Interviewer: The target is a DUF2489 domain-containing protein from Crocosphaera, possibly just one domain of it: MQNYNTPKQLNQIKSEIIETAKKMIENKIDLIEGCRRIDDLKYELDFRDQSLDTDDDFDDAFLTFKGVTSETDDIPIGEAMRNTWHPDSLARLDVKKEEYLAKVKNRILDDCRQIIDILL

The starting design is a 73-residue minibinder: MSEKQRRRLRSIEALYAAMDEANRLLKIAQALGADDSIYPIIFEALAEKYGLDDRSADLFRKYLEFHFDAANN

The predicted pose of the binder on its target:
Amino acid sequence: MQNYNTPKQLNQIKSEIIETAKKMIENKIDLIEGCRRIDDLKYELDFRDQSLDTDDDFDDAFLTFKGVTSETDDIPIGEAMRNTWHPDSLARLDVKKEEYLAKVKNRILDDCRQIIDILL
Amino acid sequence: MSEKQRRRLRSIEALYAAMDEANRLLKIAQALGADDSIYPIIFEALAEKYGLDDRSADLFRKYLEFHFDAANN
């Protein structure tokens, strides 16, 4: 795993956050997958960007992604992972996923719009 | 690395450690049927354990409030 603090690498991380958030808004990526990716990227940014101002509004905008990642860490995403589960368990987890996303989808998408505005 | 940046990194590490432990405690508490009274207990215990500064404690509180709101929707 590479641990770079160069300005080019930091801009790539910020760009990937923006692109992932856009895909989530456009319904081009699974919302849980998107939240996990943004949470991973924010973690990388927090530990690598020496110039990052610790603006409360910026950090607050990522809490939903971390919370969704935590709440859904037991839900398999993608064919390879899903193939390791019994079908009855997958059916139950799909219901759980749908019920949870109904509660939080608007928060996720609002925060996607907010982080795009902050980073652009 | 400047001393300001060292303090920032230590603060971030403490916050993520508190969040990670809270995630584990919340899953155990939910499996045991605990109600919403667990959230302020987890906040106070872990904010003290990891020595969260005021900013990190505020973020940690908001993080736990997300879990509370999602659970009680």

Where do they meet?

Designer: Binder helix 1 runs past target Q50, F47, D46, K66 and S70. Helix 3 faces the target's acidic D56, D59 and D60, then the surface from L63 to E71, plus V104 and R107. All structures and binding effects here are computed, not measured. Edits are always to the binder, and each trial is compared with the parent sequence, the best design so far.

Interviewer: Binder Q5 rests against target Q50, and D69 forms a salt bridge with target R107. If the parent sequence acquires Q5M+D69Q, which way does binding move?

Designer: Probably nowhere, by the prediction. Methionine keeps the Q50 contact, while glutamine only grazes R107, so that salt bridge may be dispensable.

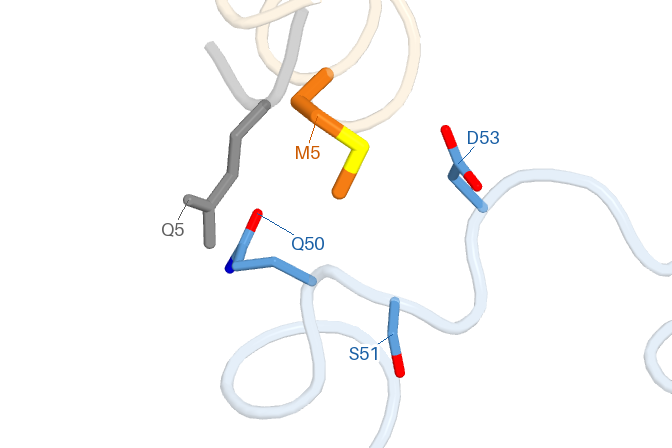
Q5M beside target Q50, S51 and D53, with the old side chain gray, the new one orange and target residues blue. These views use one predicted model apiece and draw its polar contacts as dashes; the description keeps to bonds found in a majority of the models.

Interviewer: Binder L9 touches target F47. Y16 lies against target Y43, D46, F47 and K66, hydrogen bonding to D46. Is L9S+Y16D a gain or a loss?

Designer: A large predicted loss, with no reliable bound arrangement. Replacing a broad aromatic ring with a short acid near D46 is a plausible cause.

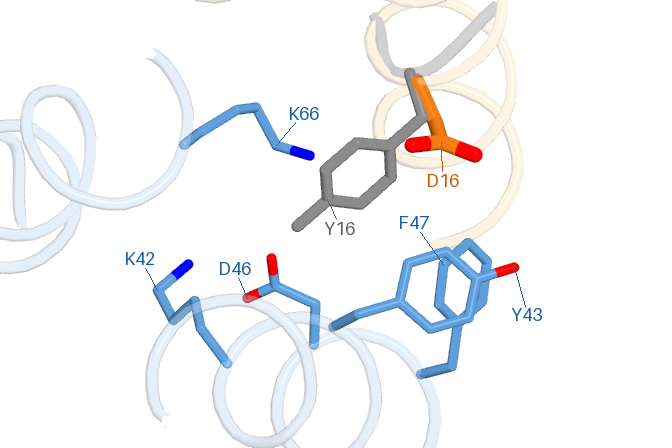
Y16D overlaid on the parent's pose, near target Y43, D46, F47 and K66.

Interviewer: Besides L9 on target F47, binder I12 touches target D46 and F47, and K62 touches target L63 and pairs with D60. True or false: L9W+I12H+K62M weakens binding.

Designer: True, it is predicted to be far weaker, and its placement becomes uncertain. Crowding around F47 or losing the charge pair could each be responsible.

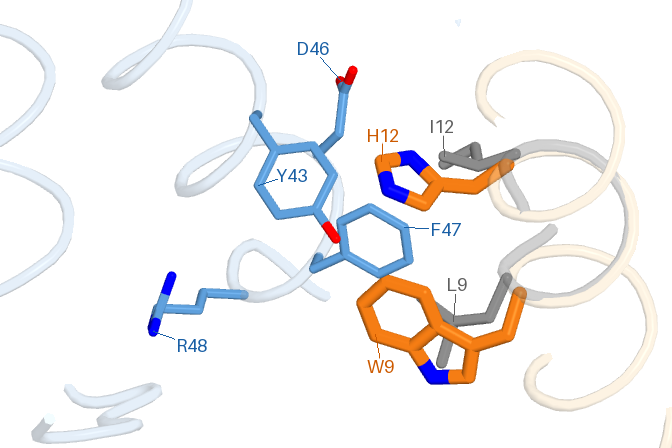
I12H and L9W overlaid on the parent's pose, near target Y43, D46 and F47.

Interviewer: Binder E13 lies on target F47, and M19 on target K66. Where does E13Y+M19K take binding?

Designer: Sharply downward in the model, leaving no dependable pose. The new lysine may repel K66, though the tyrosine could also contribute.

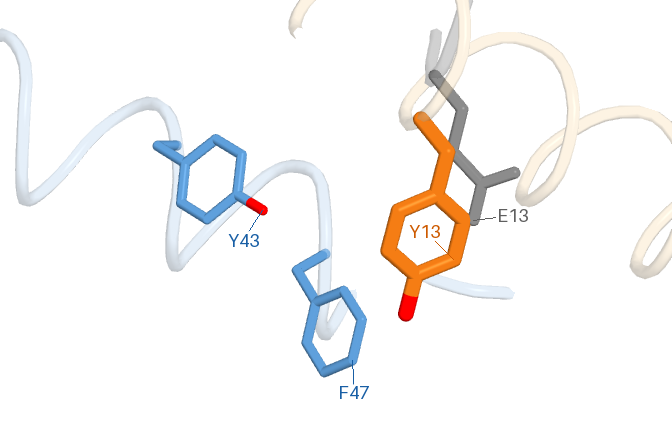
E13Y near target Y43 and F47.

Interviewer: Binder R8 pairs with target D46 and touches T54. R55 pairs with target D56 and D59 and hydrogen bonds to the T54 and D55 backbone. Does R8L+R55Q gain or lose?

Designer: It loses heavily in the prediction, with no convincing complex. Both edits strip positive charge from beside target acids, which probably matters.

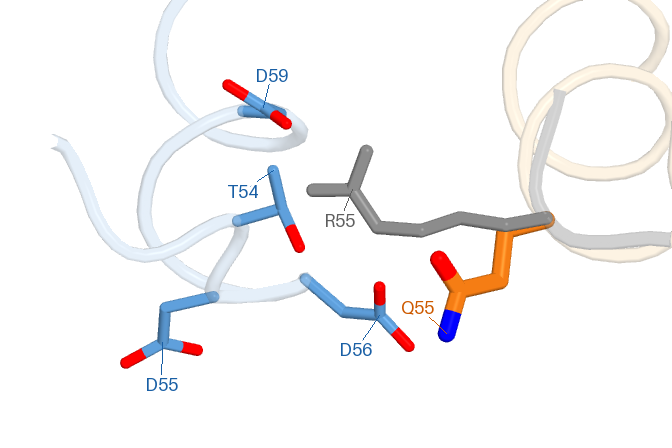
R55Q overlaid on the parent's pose, near target T54, D55, D56 and D59.

Interviewer: Take binder E13, on target F47, and R55, at that acidic patch. True or false: E13R+R55K weakens binding.

Designer: False, predicted binding strengthens, and this becomes the parent sequence. R13 still lies on F47, and K55 keeps the D59 salt bridge and T54 backbone bond. Trading an acid for a base may suit this acidic target, but neither edit is isolated.

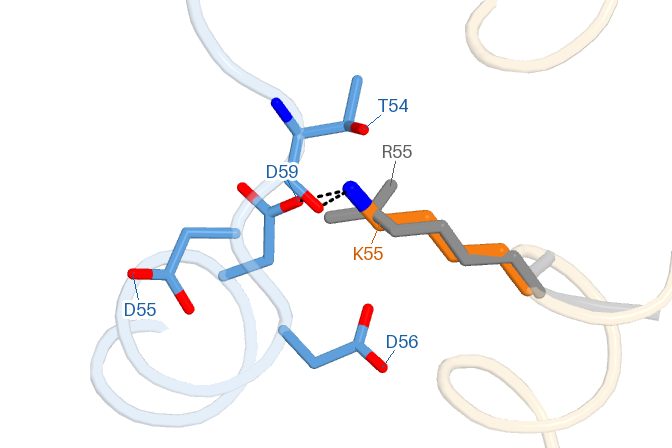
R55K with target T54, D55, D56 and D59.

Interviewer: Binder K4 has no stable contact, and N23 hydrogen bonds to target S70. Which way does K4E+N23D move binding?

Designer: Far upward, the model says, so both edits carry forward. E4 reaches target L52, and D23 keeps the S70 bond, perhaps as a better acceptor. Binder R8 trades its D46 salt bridge for a bond to the target's D49 backbone, and binder Y63 gains target L63. The benefit may come from a better overall seating.

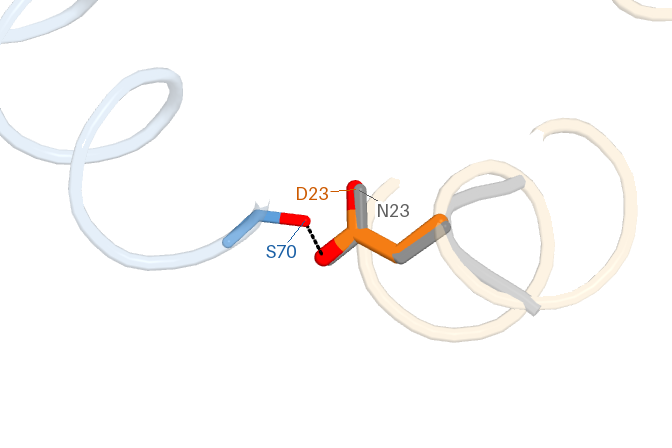
N23D beside target S70.

Interviewer: Binder L9 now only brushes target F47 and Q50, and N73 rests on target K103. Is L9S+N73Q a gain or a loss?

Designer: Neither, as predicted, so the parent sequence stays. Serine just skims Q50. Glutamine adds a bond to K103's backbone, while binder Q5 loses one to Q50's. Tolerance of serine here suggests that Y16D drove the earlier loss.

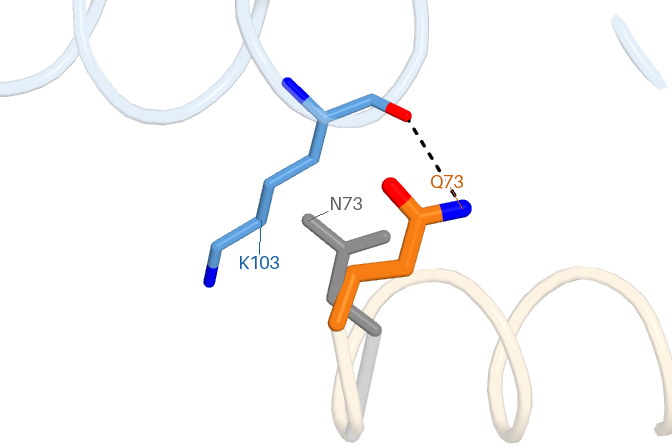
N73Q beside target K103.

Interviewer: Binder R8 bonds to the backbone of target D46 and D49, and Y63 covers target L63, K66 and G67. True or false: R8A+Y63V weakens binding.

Designer: True, greatly, and the predicted pose becomes unreliable. Alanine cannot supply those side-chain bonds, and valine is probably too short to cover that surface.

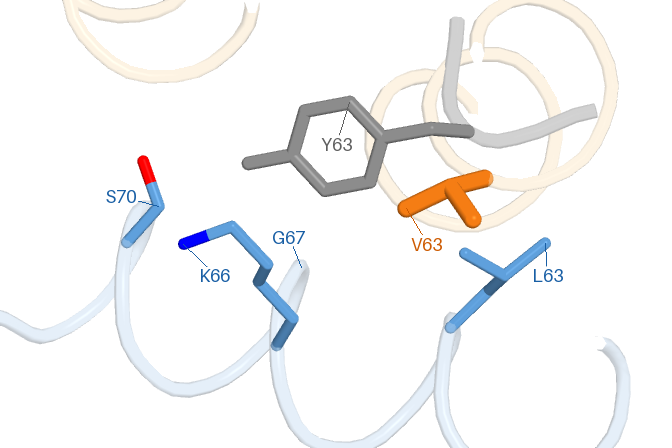
Y63V overlaid on the parent's pose, near target L63, K66, G67 and S70.

Interviewer: Binder Q5 hydrogen bonds to target Q50's backbone, and A71 has no lasting contact. Where does binding go with Q5L+A71F?

Designer: Downward, most likely. Leucine touches Q50 without the bond, and phenylalanine finds no partner. That bond vanished before without a predicted cost, so the contacts don't fully explain this.

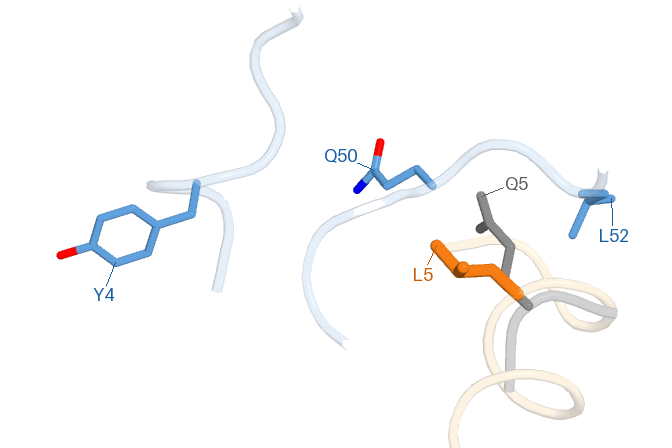
Q5L near target Y4, Q50 and L52.

Interviewer: Binder P40, in helix 2, and F60, in helix 3, make no regular target contact. Is P40D+F60L a gain or a loss?

Designer: A predicted gain, and both edits stay. Neither new residue engages the target, so contacts offer no explanation. The binder's own helices may settle more favorably.

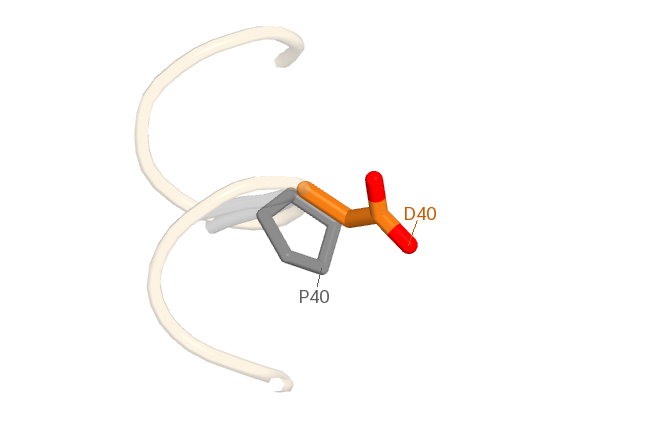
P40D, with no target residue close enough to draw.

Interviewer: Binder loop residues M1 and G51 also lack stable contacts. True or false: M1L+G51N weakens binding.

Designer: False, predicted binding barely shifts, and neither edit is kept. L1 reaches target Q50 and binder Q5 reaches target L52, but these peripheral contacts seem to add little.

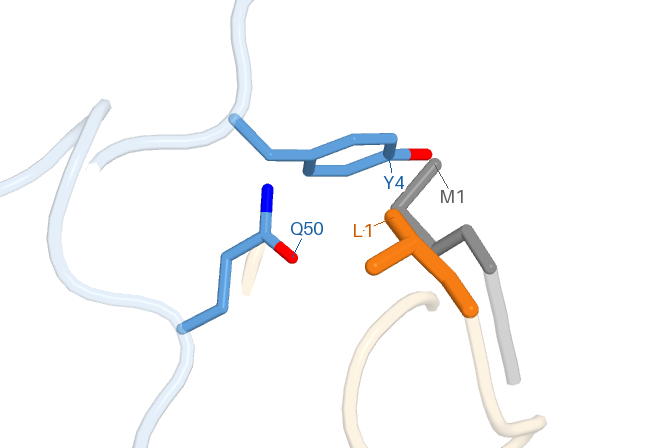
M1L near target Y4 and Q50.

Interviewer: Binder R13 lies on target F47, D20 pairs with target K66, and N73 grazes target K103. Which direction for R13H+D20Q+N73D?

Designer: Downward, by the prediction. H13 keeps F47 and D73 settles against K103, but Q20 loses K66. The missing salt bridge is a likely contributor.

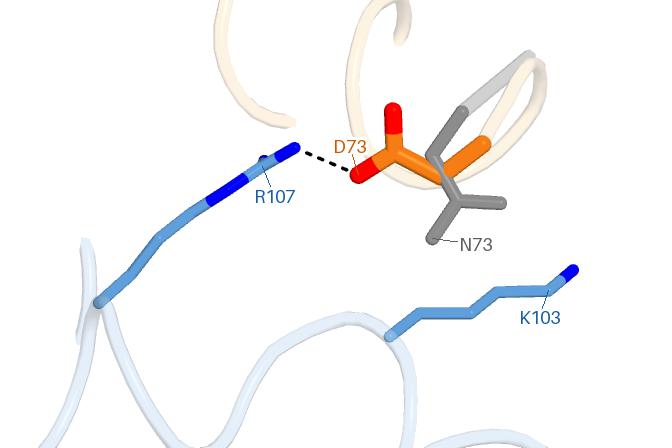
N73D near target K103 and R107.

Interviewer: Binder I12 sits against target D46 and F47, and K62 pairs with target D60. Does I12D+K62L gain or lose?

Designer: It suffers a large predicted loss, with no trustworthy pose. It puts an acid beside D46 and removes D60's partner, and either could be costly.

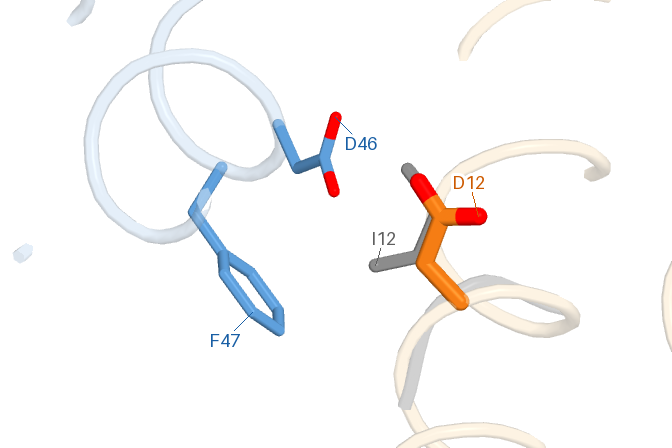
I12D overlaid on the parent's pose, near target D46 and F47.

Interviewer: Binder M1, E48 in helix 2 and E65 in helix 3 have no persistent contacts. True or false: M1L+E48K+E65Q weakens binding.

Designer: False, it is predicted to strengthen, giving a new parent sequence. Only L1 touches the target, at Q50. Since M1L with G51N was neutral, shedding negative charge near an acidic target may be what helps.

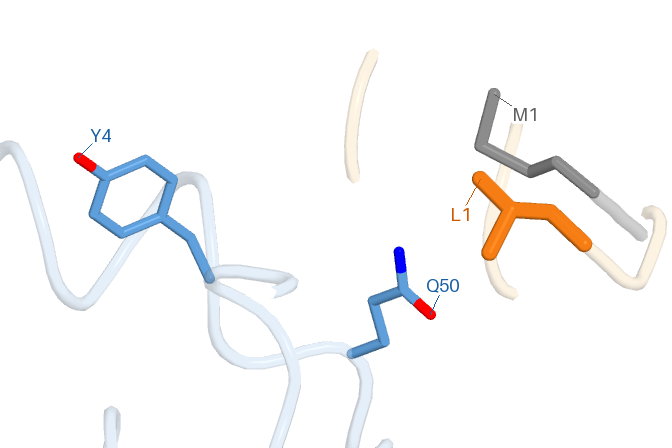
M1L with target Y4 and Q50.

Interviewer: Binder R8 still bonds to the backbone of target D46 and D49, and L9 touches target F47. Where does R8L+L9E send binding?

Designer: Downward in the model. L8 rests on target L52 without those bonds, E9 only brushes Q50, and binder I12 loses target D46. This edge seems to prefer arginine's hydrogen bonds to extra hydrophobic contact.

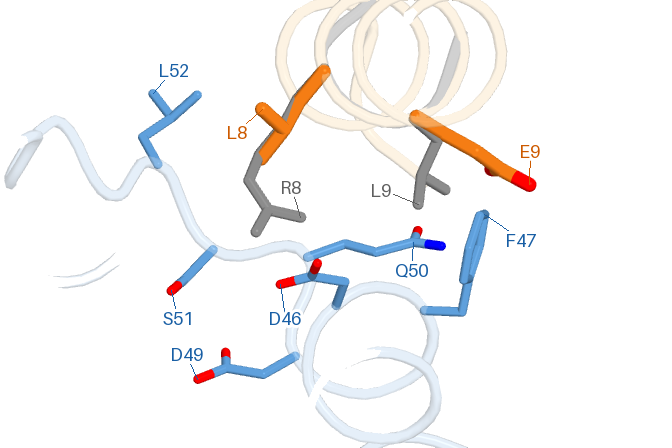
R8L and L9E near target D46, F47, D49, Q50 and L52.

Interviewer: Binder Y16 spans target Y43, D46, F47 and K66, and Y63 covers target L63, K66 and G67. Is Y16W+Y63T a gain or a loss?

Designer: A large predicted loss. Tryptophan keeps the D46 bond and extends to target D39 and K42, but threonine hardly reaches L63 and K66. Binder D20 also loses target K66. The bigger ring may shift the helix, or the smaller residue may leave a gap.

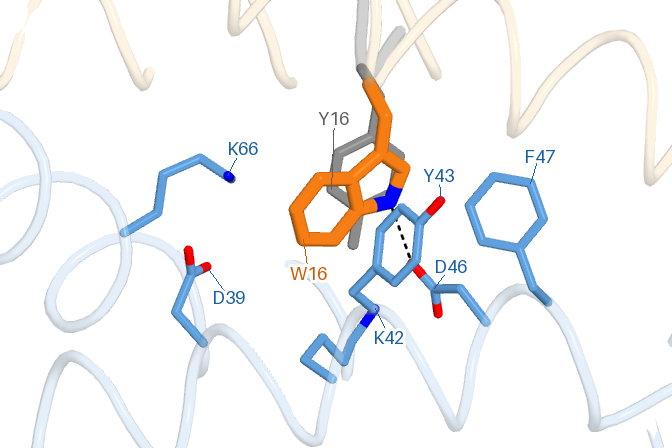
W16 replacing Y16 among target D39, K42, Y43, D46, F47 and K66.

Interviewer: Take Y16 again, with binder F66, which lies on target T64, G67, V104 and R107. True or false: Y16D+F66L weakens binding.

Designer: True, it is modelled as far weaker. D16 pairs with target K66 and touches Y43, but loses D46 and F47. L66 reaches only target L63 and R107. A new salt bridge apparently cannot replace the lost aromatic packing.

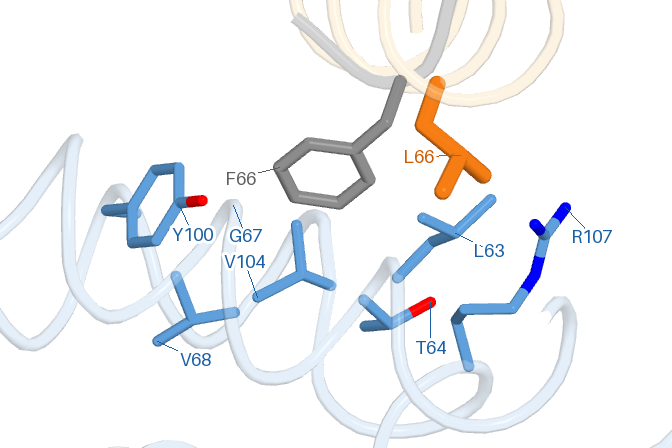
F66L near target L63, T64, G67, V104 and R107.

Interviewer: Binder D23 bonds to target S70, and Y63 covers target L63, K66 and G67. Which way does D23E+Y63H move binding?

Designer: Downward, the prediction says. E23 keeps the S70 bond, but histidine touches only K66. Binder D20 loses its salt bridge and F66 loses target V104, suggesting a looser fit.

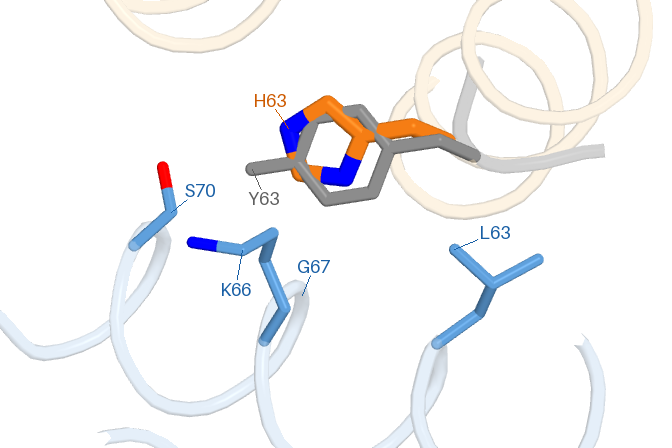
Y63H near target L63, K66, G67 and S70.

Interviewer: Which design comes out best overall?

Designer: The one carrying M1L+K4E+E13R+N23D+P40D+E48K+R55K+F60L+E65Q, with a confident modelled interface and far better predicted binding than the start: LSEEQRRRLRSIRALYAAMDEADRLLKIAQALGADDSIYDIIFEALAKKYGLDDKSADLLRKYLQFHFDAANN

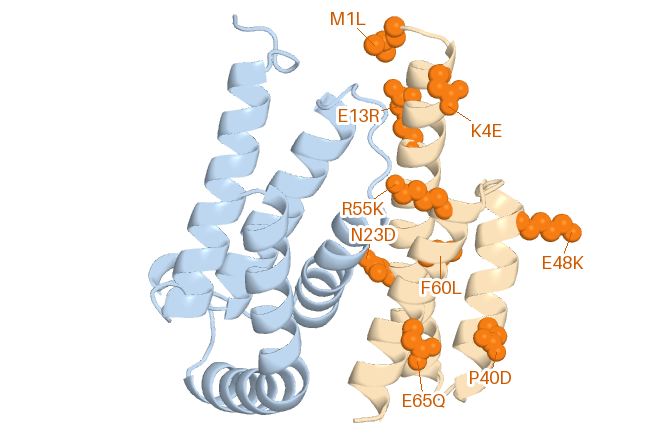
The final complex, with the target pale blue, the binder pale orange and changed side chains as orange spheres.

Interviewer: What does this target want from a binder?

Designer: The predictions favor an aromatic center: binder Y16 over target Y43, D46, F47 and K66, Y63 over target L63 to G67, and F66 toward target V104. Beside it they favor aliphatic I12 on target F47 and M19 against target K66.

Around that center, they favor binder R8 bonding to the backbone of target D46 and D49, and positive residues at 55 and 62 facing target D56, D59 and D60. Aspartates at 20 and 23 suit target K66 and S70, and the pairs E13R+R55K and K4E+N23D are worth keeping. Less negative charge outside the interface may help, though not at every position. Binder positions 69 and 73 look more forgiving, and 9 can take serine.

The predictions argue against shrinking the central aromatics, placing acids at 12 or 16, putting lysine at 19, or neutralizing 8, 20, 55 or 62. Because the edits come in combinations, each single-position preference remains an inference.